The nanobody covered a patch of a bacterial ferredoxin made up of a loop rich in glycine and cysteine, the start of a helix, an exposed pair of aromatic side chains and a stretch of charged residues. All structures and binding effects described here were computed, and none was measured.

Target sequence: MQVYKGLNYGGSEWTPKFVASIDPEKCIGCGRCVKVCSQGVLGFGYLDDGEEDRMRASIANKDKCIGCRACGMTCVKKAYSFEPKAV

Starting nanobody: QVQLQESGGGLVQAGSSLRLACAATGSSYYIYHMGWYRQAPGKQRGMVAIINILGYTKYADSVKGRFTISRDNAKNTVYLQMNSLKPEDTATYYCHARAFDEETDDYDAYKYWGQGTQVTVSS

Modelled complex:
Amino acid sequence: MQVYKGLNYGGSEWTPKFVASIDPEKCIGCGRCVKVCSQGVLGFGYLDDGEEDRMRASIANKDKCIGCRACGMTCVKKAYSFEPKAV
Amino acid sequence: QVQLQESGGGLVQAGSSLRLACAATGSSYYIYHMGWYRQAPGKQRGMVAIINILGYTKYADSVKGRFTISRDNAKNTVYLQMNSLKPEDTATYYCHARAFDEETDDYDAYKYWGQGTQVTVSS
């Protein structure tokens, strides 16, 4: 299966990895990922898990994702998964 | 460690307003979540309003449109503006914060509670 590929400035191929999911059990809701995302992909959702009323990072605008993985790289709890885009 | 200091509670008549404040102190801590919880006698503690460091908010249905949470990140202080108070709003109001210590490598999240401030609304 072919996946979308980009070129860096030097002309080498790279495979963008687009945000796929955020594990709510790992996410602490710190917001670092929302701050780092330049494309406005991420927001917050509310998680009612009984003893803790917590906001968690959520994928609000997936169509804006450019596949840079900055959100995953800043996530200290490693809550993100990524996938290439099929073409 | 984060320490939480609440103020602004009291006794008021129904329909009145109150403004609660909670100042958080503690060096090297990233306080990413603050909020207000309340507990009436015989009831479980429940969320009233929460706000994160980026200004996203969530409210309990029972207070939407009447209460407003806000945060001054420079002072690490959270506020709860309570308008159109009702007798059912009578409770002890607790400030809550979640933080992690940026100086450690483990990034464990810590939860902190204030001592509580009483709000009593008479009919």

Numbering runs sequentially along each chain rather than by an antibody scheme. At the start, the binder's CDR1 lay against target residues Ile28 to Cys30, CDR2 covered target Phe44, Tyr46 and Met55, and CDR3 reached target Ile28, Glu52 and Val76. Each variant was compared with its parent, the best design up to that point.

## Variant 1: positions 32, 58 and 96

With phenylalanine in place of Tyr32, valine in place of Lys58 and tyrosine in place of His96, the nanobody was a better predicted binder. Phe32 in CDR1 kept the packing against target Ile28, Gly29 and Cys30, and Val58 in CDR2 still rested on target Tyr46. In CDR3, where histidine had made no lasting contact, Tyr96 lay against target Asp53 and hydrogen-bonded to it. This comparison could not divide the credit, and all three mutations passed into the new parent.

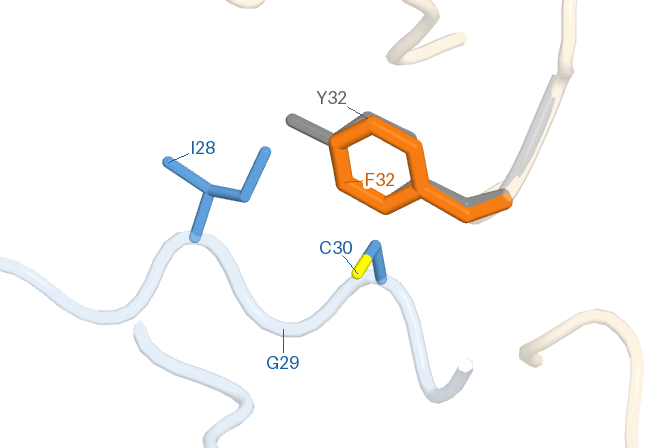
Phenylalanine in place of Tyr32 beside target Ile28, Gly29 and Cys30, with the old side chain gray, the new one orange and the target blue. Dashes in these pictures mark polar contacts in a single prediction; only those that persist from model to model count as bonds in the text.

## Variant 2: positions 32, 58 and 104

Tyrosine in place of Phe32, lysine in place of Val58 and glutamate in place of Thr104 came out behind in the prediction. Tyr32 covered the same loop, but Lys58 let go of target Tyr46, and the binder's His33 lost target Asp53. Position 104 in CDR3 stayed clear of the target either way, which cast suspicion on the two reversions.

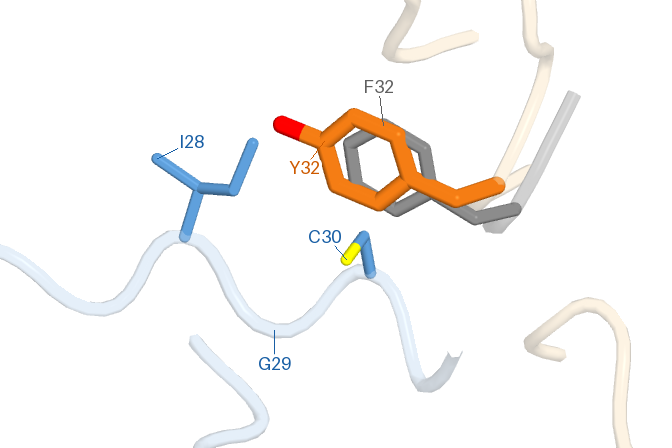
Tyrosine in place of Phe32, with target Ile28, Gly29 and Cys30.

## Variant 3: positions 58, 98 and 102

Serine in place of Val58, tyrosine in place of Arg98 and glutamine in place of Glu102 were expected to hurt badly. No reliable binding arrangement emerged. In the parent, Val58 had touched target Tyr46, Arg98 had sat near the similarly charged target Arg56, and Glu102 had formed a salt bridge with target Arg32. Losing that bridge and the valine may have outweighed any relief from repulsion.

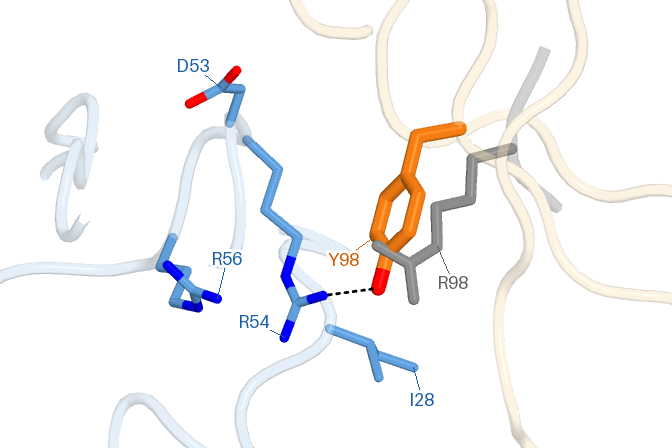
Tyrosine in place of Arg98, with target Ile28, Asp53, Arg54 and Arg56.

## Variant 4: position 32

Methionine in place of Phe32 gave a poorer predicted binder. It touched the same target residues, Ile28 to Cys30, but the neighboring His33 lost its packing and backbone hydrogen bond at target Gly29. A flat, rigid ring probably seated CDR1 on this loop better than a flexible chain did.

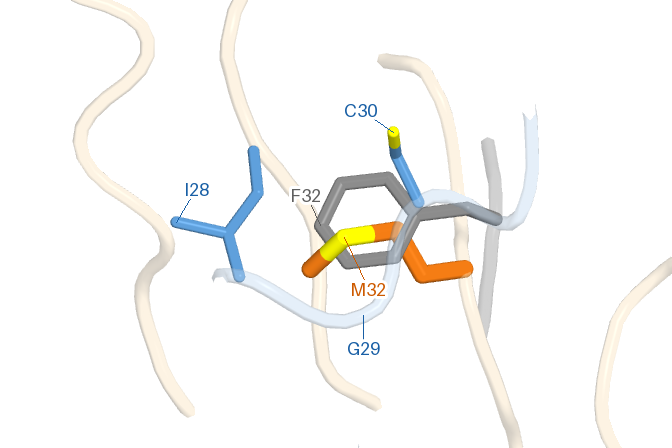
Methionine in place of Phe32, with target Ile28, Gly29 and Cys30.

## Variant 5: positions 52, 54 and 56

Tyrosine in place of Asn52, methionine in place of Leu54 and tryptophan in place of Tyr56 were predicted to be strongly deleterious. All three original CDR2 residues had gathered around target Phe44, with Asn52 and Tyr56 also touching target Met55. The variant could not be placed with confidence, perhaps because two enlarged side chains overcrowded the cluster.

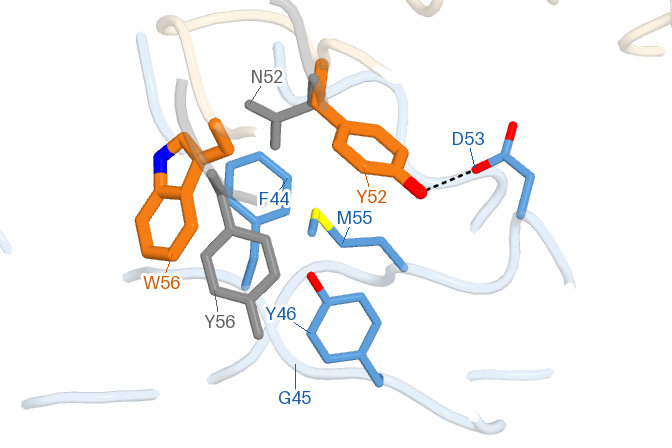
Tryptophan in place of Tyr56 and tyrosine in place of Asn52, with target Phe44, Tyr46 and Met55.

## Variant 6: positions 33, 56 and 102

Arginine in place of His33, leucine in place of Tyr56 and tryptophan in place of Glu102 were expected to reduce affinity sharply. Arg33 gained a salt bridge to target Asp53 but brought its charge close to target Arg56. Leu56 no longer reached target Gly45, and Trp102 only grazed target Arg32, with which glutamate had paired. Any of these could have contributed.

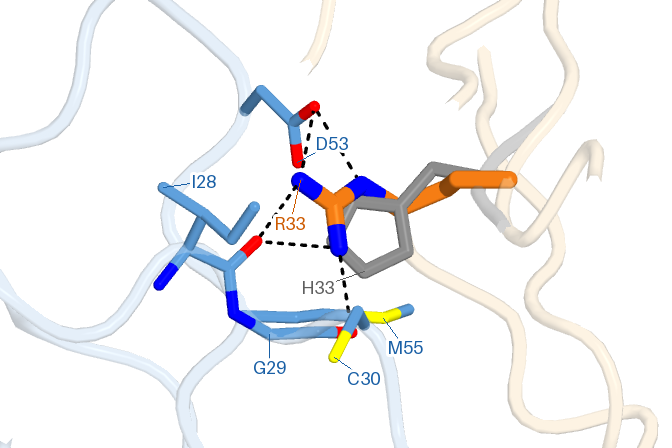
Arginine in place of His33, with target Ile28, Gly29, Asp53 and Met55.

## Variant 7: position 32

Lysine in place of Phe32 came out far behind in the prediction. The packing across target Ile28 to Cys30 gave way to a hydrogen bond with the Ile28 backbone, and the new charge sat near target Arg56. As with methionine, the binder's His33 lost target Gly29. Lost packing and repulsion together probably explained the heavier penalty.

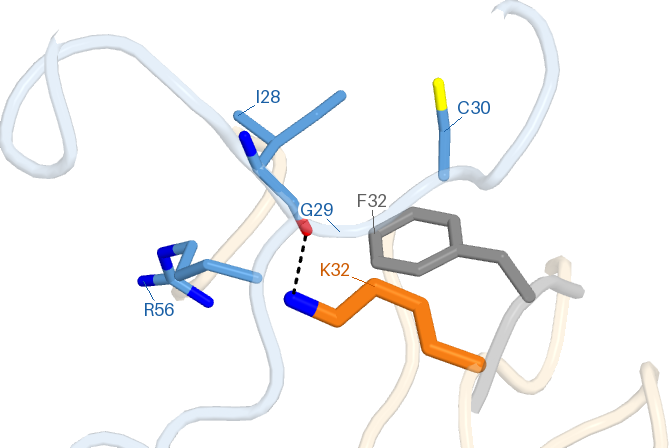
Lysine in place of Phe32, with target Ile28, Gly29, Cys30 and Arg56.

## Variant 8: position 58

Taken alone, lysine in place of Val58 was expected to hurt. It still touched target Tyr46 and added a hydrogen bond to the backbone of target Glu52, but the binder's His33 lost its hydrogen bonds to target Gly29 and Asp53. The compact valine seemed to allow a better fit elsewhere.

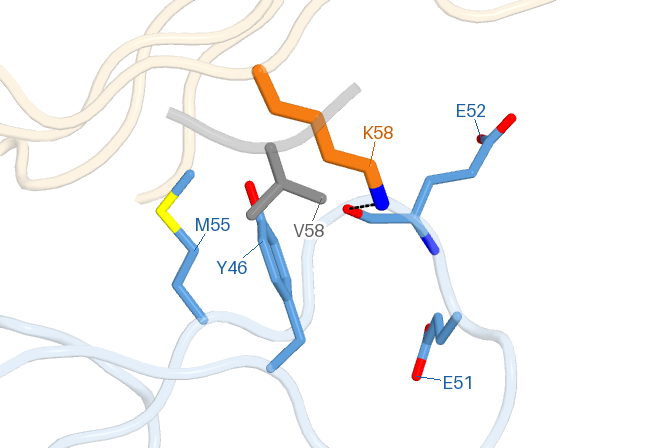
Lysine in place of Val58, with target Tyr46, Glu51, Glu52 and Met55.

## Variant 9: position 96

A poorer predicted binder resulted from threonine in place of Tyr96. Threonine also carries a hydroxyl, but was apparently too short to reach target Asp53, and the binder's His33 lost that aspartate too. Framework Tyr37 picked up the contact without making good the loss.

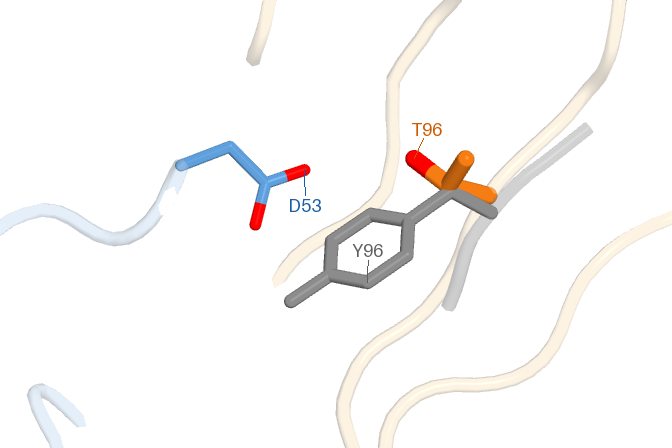
Threonine in place of Tyr96, with target Asp53.

## Variant 10: positions 30, 54 and 96

Leucine in place of Tyr30, phenylalanine in place of Leu54 and leucine in place of Tyr96 were predicted to be highly deleterious, and no dependable complex was found. The leucines could not reproduce the tyrosines' hydrogen bonds to the target's Cys30 backbone and Asp53, a plausible cause. Leu54 had touched target Val34, Lys35 and Phe44, but its share could not be separated.

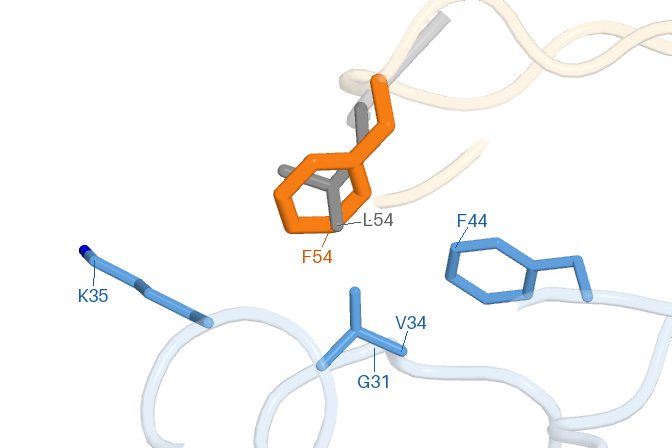
Phenylalanine in place of Leu54, with target Gly31, Val34, Lys35 and Phe44.

## Variant 11: position 33

Asparagine in place of His33 was expected to enhance affinity. The smaller CDR1 residue gave up target Gly29 and Met55 while keeping its packing and hydrogen bond with target Asp53. Meanwhile, the binder's Lys111 bonded to the backbone of target Glu52, and framework Trp113 settled against that glutamate. The small amide may have let the acidic loop sit closer, and this variant became the parent.

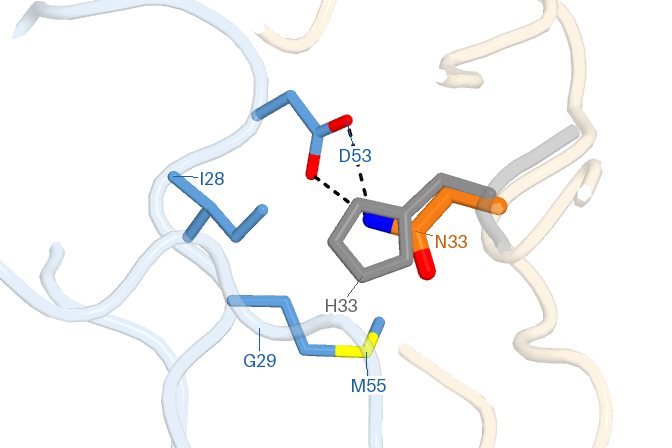
Asparagine in place of His33, with target Ile28, Gly29, Asp53 and Met55.

## Variant 12: positions 33, 58 and 96

Arginine in place of Asn33, lysine in place of Val58 and histidine in place of Tyr96 made a poorer predicted binder. Arg33 formed a salt bridge with target Glu52, and Lys58 with target Asp53. However, His96 lost the tyrosine's hold on Asp53, and framework Tyr37 and Met47 lost target contacts. Charge pairing apparently could not replace the neutral groups around the acidic loop.

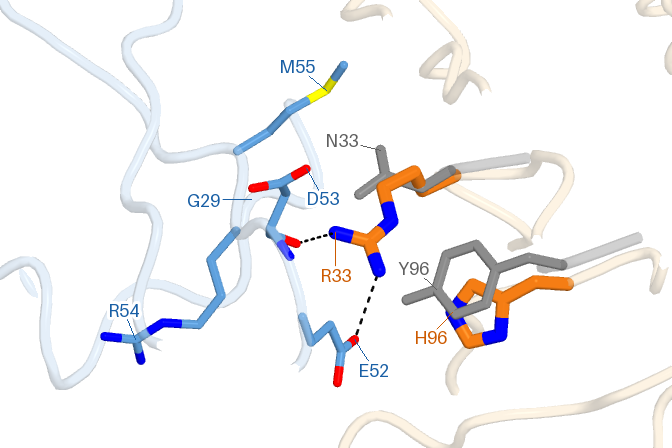
Arginine in place of Asn33 and histidine in place of Tyr96, with target Glu52, Asp53 and Arg54.

## Variant 13: position 56

Asparagine in place of Tyr56 was predicted to be deleterious. Tyrosine had spanned target Phe44 and Met55 and hydrogen-bonded to the Phe44 backbone, whereas asparagine kept only some packing on Phe44. This hydrophobic surface seemed to need the ring's breadth.

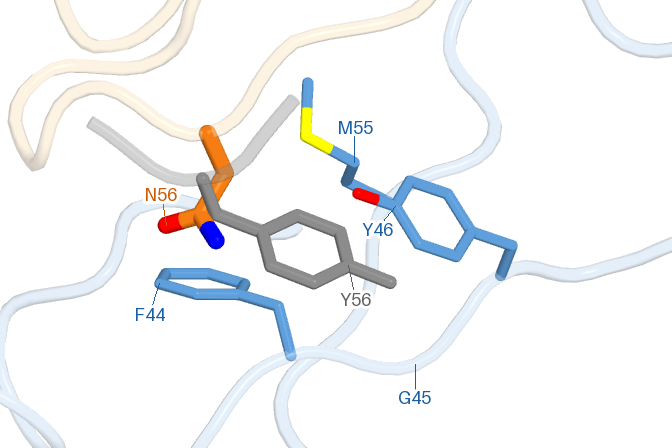
Asparagine in place of Tyr56, with target Phe44, Gly45, Tyr46 and Met55.

## Variant 14: positions 56, 58 and 96

The variant with phenylalanine in place of Tyr56, aspartate in place of Val58 and phenylalanine in place of Tyr96 came out behind in the prediction. Both rings stayed in contact but lost their hydrogen bonds, to the target's Phe44 backbone and Asp53 respectively. Asp58 gained a salt bridge to target Arg54. The hydroxyls may have mattered, although a charge at position 58 could also have been costly.

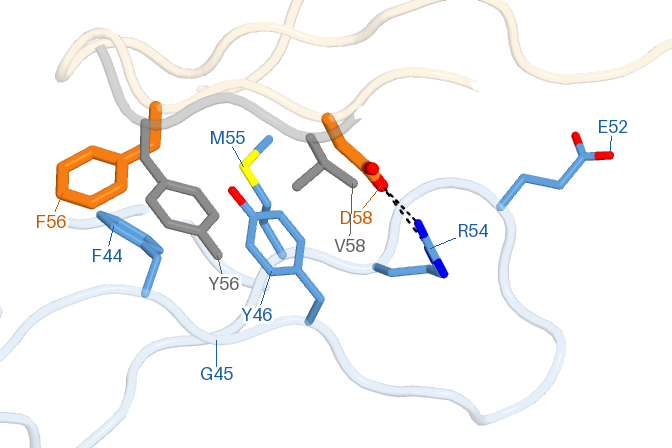
Phenylalanine in place of Tyr56 and aspartate in place of Val58, with target Phe44, Tyr46, Arg54 and Met55.

## Variant 15: position 52

Glutamate in place of Asn52 was expected to reduce affinity greatly. It touched target Phe44 and Met55 just as asparagine had, so those contacts alone did not explain the drop. Most likely, burying an unpaired charge against these hydrophobic residues was costly. The binder's Tyr37 and Ile50 also lost contacts with target Asp53.

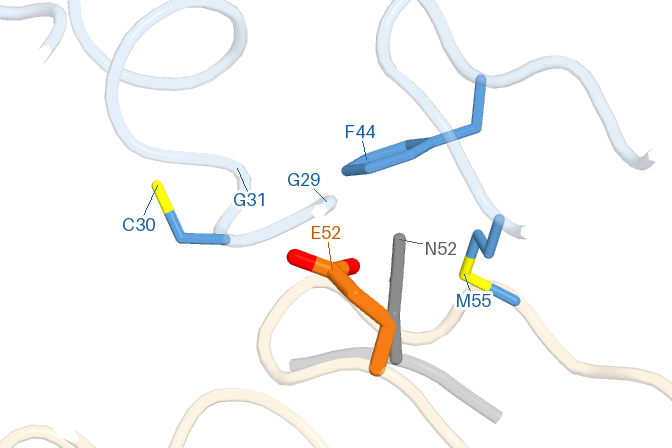
Glutamate in place of Asn52, with target Gly29, Cys30, Phe44 and Met55.

## Variant 16: positions 54, 104 and 110

Phenylalanine in place of Leu54, tyrosine in place of Thr104 and glutamate in place of Tyr110 came out ahead in the prediction. Phe54 kept target Phe44 and exchanged target Val34 for Gly31 and Lys35, while the binder's Lys111 gained a salt bridge to target Glu52. Neither CDR3 position touched the target consistently, before or after. The ring's fit by the helix was a plausible explanation, but it was never isolated, so all three mutations shared the credit in the new parent.

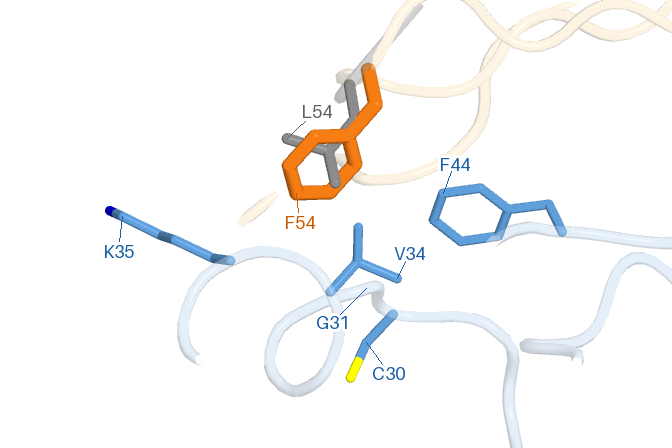
Phenylalanine in place of Leu54, with target Gly31, Val34, Lys35 and Phe44.

## Variant 17: positions 56, 106 and 107

Asparagine in place of Tyr56, asparagine in place of Asp106 and arginine in place of Tyr107 were expected to hurt. Asn56 again kept only target Phe44, and Asn106 lost a backbone hydrogen bond to target Lys77. Tyr107 had covered target Cys30, Arg32 and Val76, with hydrogen bonds to Arg32 and Lys77, whereas arginine merely brushed Val76 and Lys77. A positive charge probably suited this basic edge poorly, though Asn56 alone had already been unfavorable.

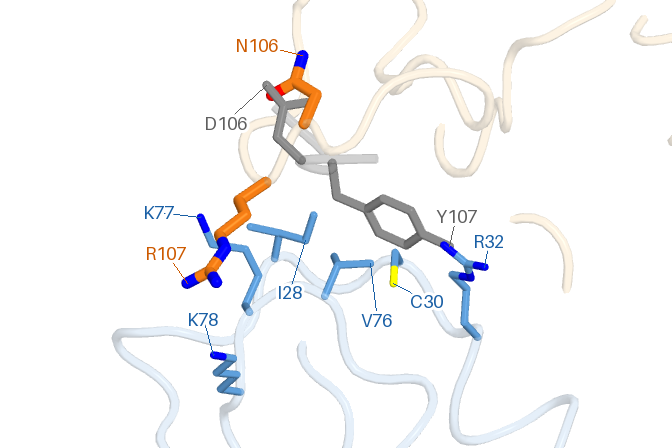
Arginine in place of Tyr107 and asparagine in place of Asp106, with target Cys30, Arg32, Val76 and Lys77.

## What the predictions favored

Variant 16 was the best overall and a far better predicted binder than the starting nanobody, although its modelled interface was only moderately confident. It carried Phe32, Asn33, Phe54, Val58, Tyr96, Tyr104 and Glu110.

Final nanobody: QVQLQESGGGLVQAGSSLRLACAATGSSYYIFNMGWYRQAPGKQRGMVAIINIFGYTVYADSVKGRFTISRDNAKNTVYLQMNSLKPEDTATYYCYARAFDEEYDDYDAEKYWGQGTQVTVSS

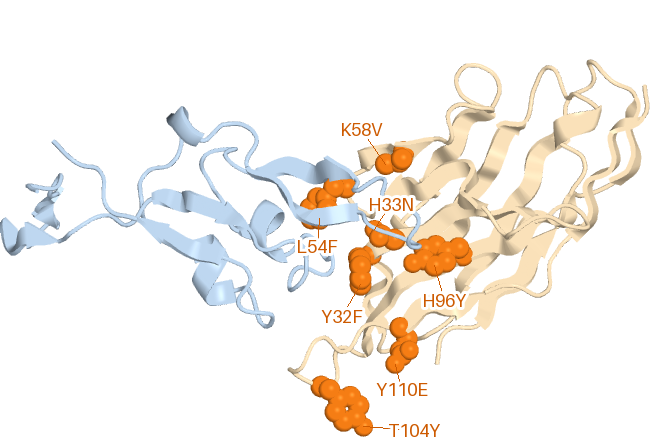
The final complex, with the target pale blue, the binder pale orange and side chains that differ from the start as orange spheres.

On the target's Ile28 to Cys30 loop, the predictions favored an aromatic ring at binder position 32, alongside Tyr30. Around target Phe44, Tyr46 and Met55, they favored neutral Asn52, broad Tyr56 and compact Val58, with Phe54 supported only in combination. Target Asp53 was best served by neutral hydrogen-bond donors, a small one at binder position 33 and a long aromatic one at 96. Salt bridges in the best design joined binder Arg45 and Lys111 to target Glu52, and binder Glu102 to target Arg32. Binder Tyr107 also covered that arginine, although none of these four residues was mutated alone.

The predictions argued against charges at binder positions 32, 52 and 58, against shortening Tyr56 or Tyr96, and, less certainly, against enlarging several CDR2 residues together. New salt bridges were not enough when packing and neutral hydrogen bonds were lost.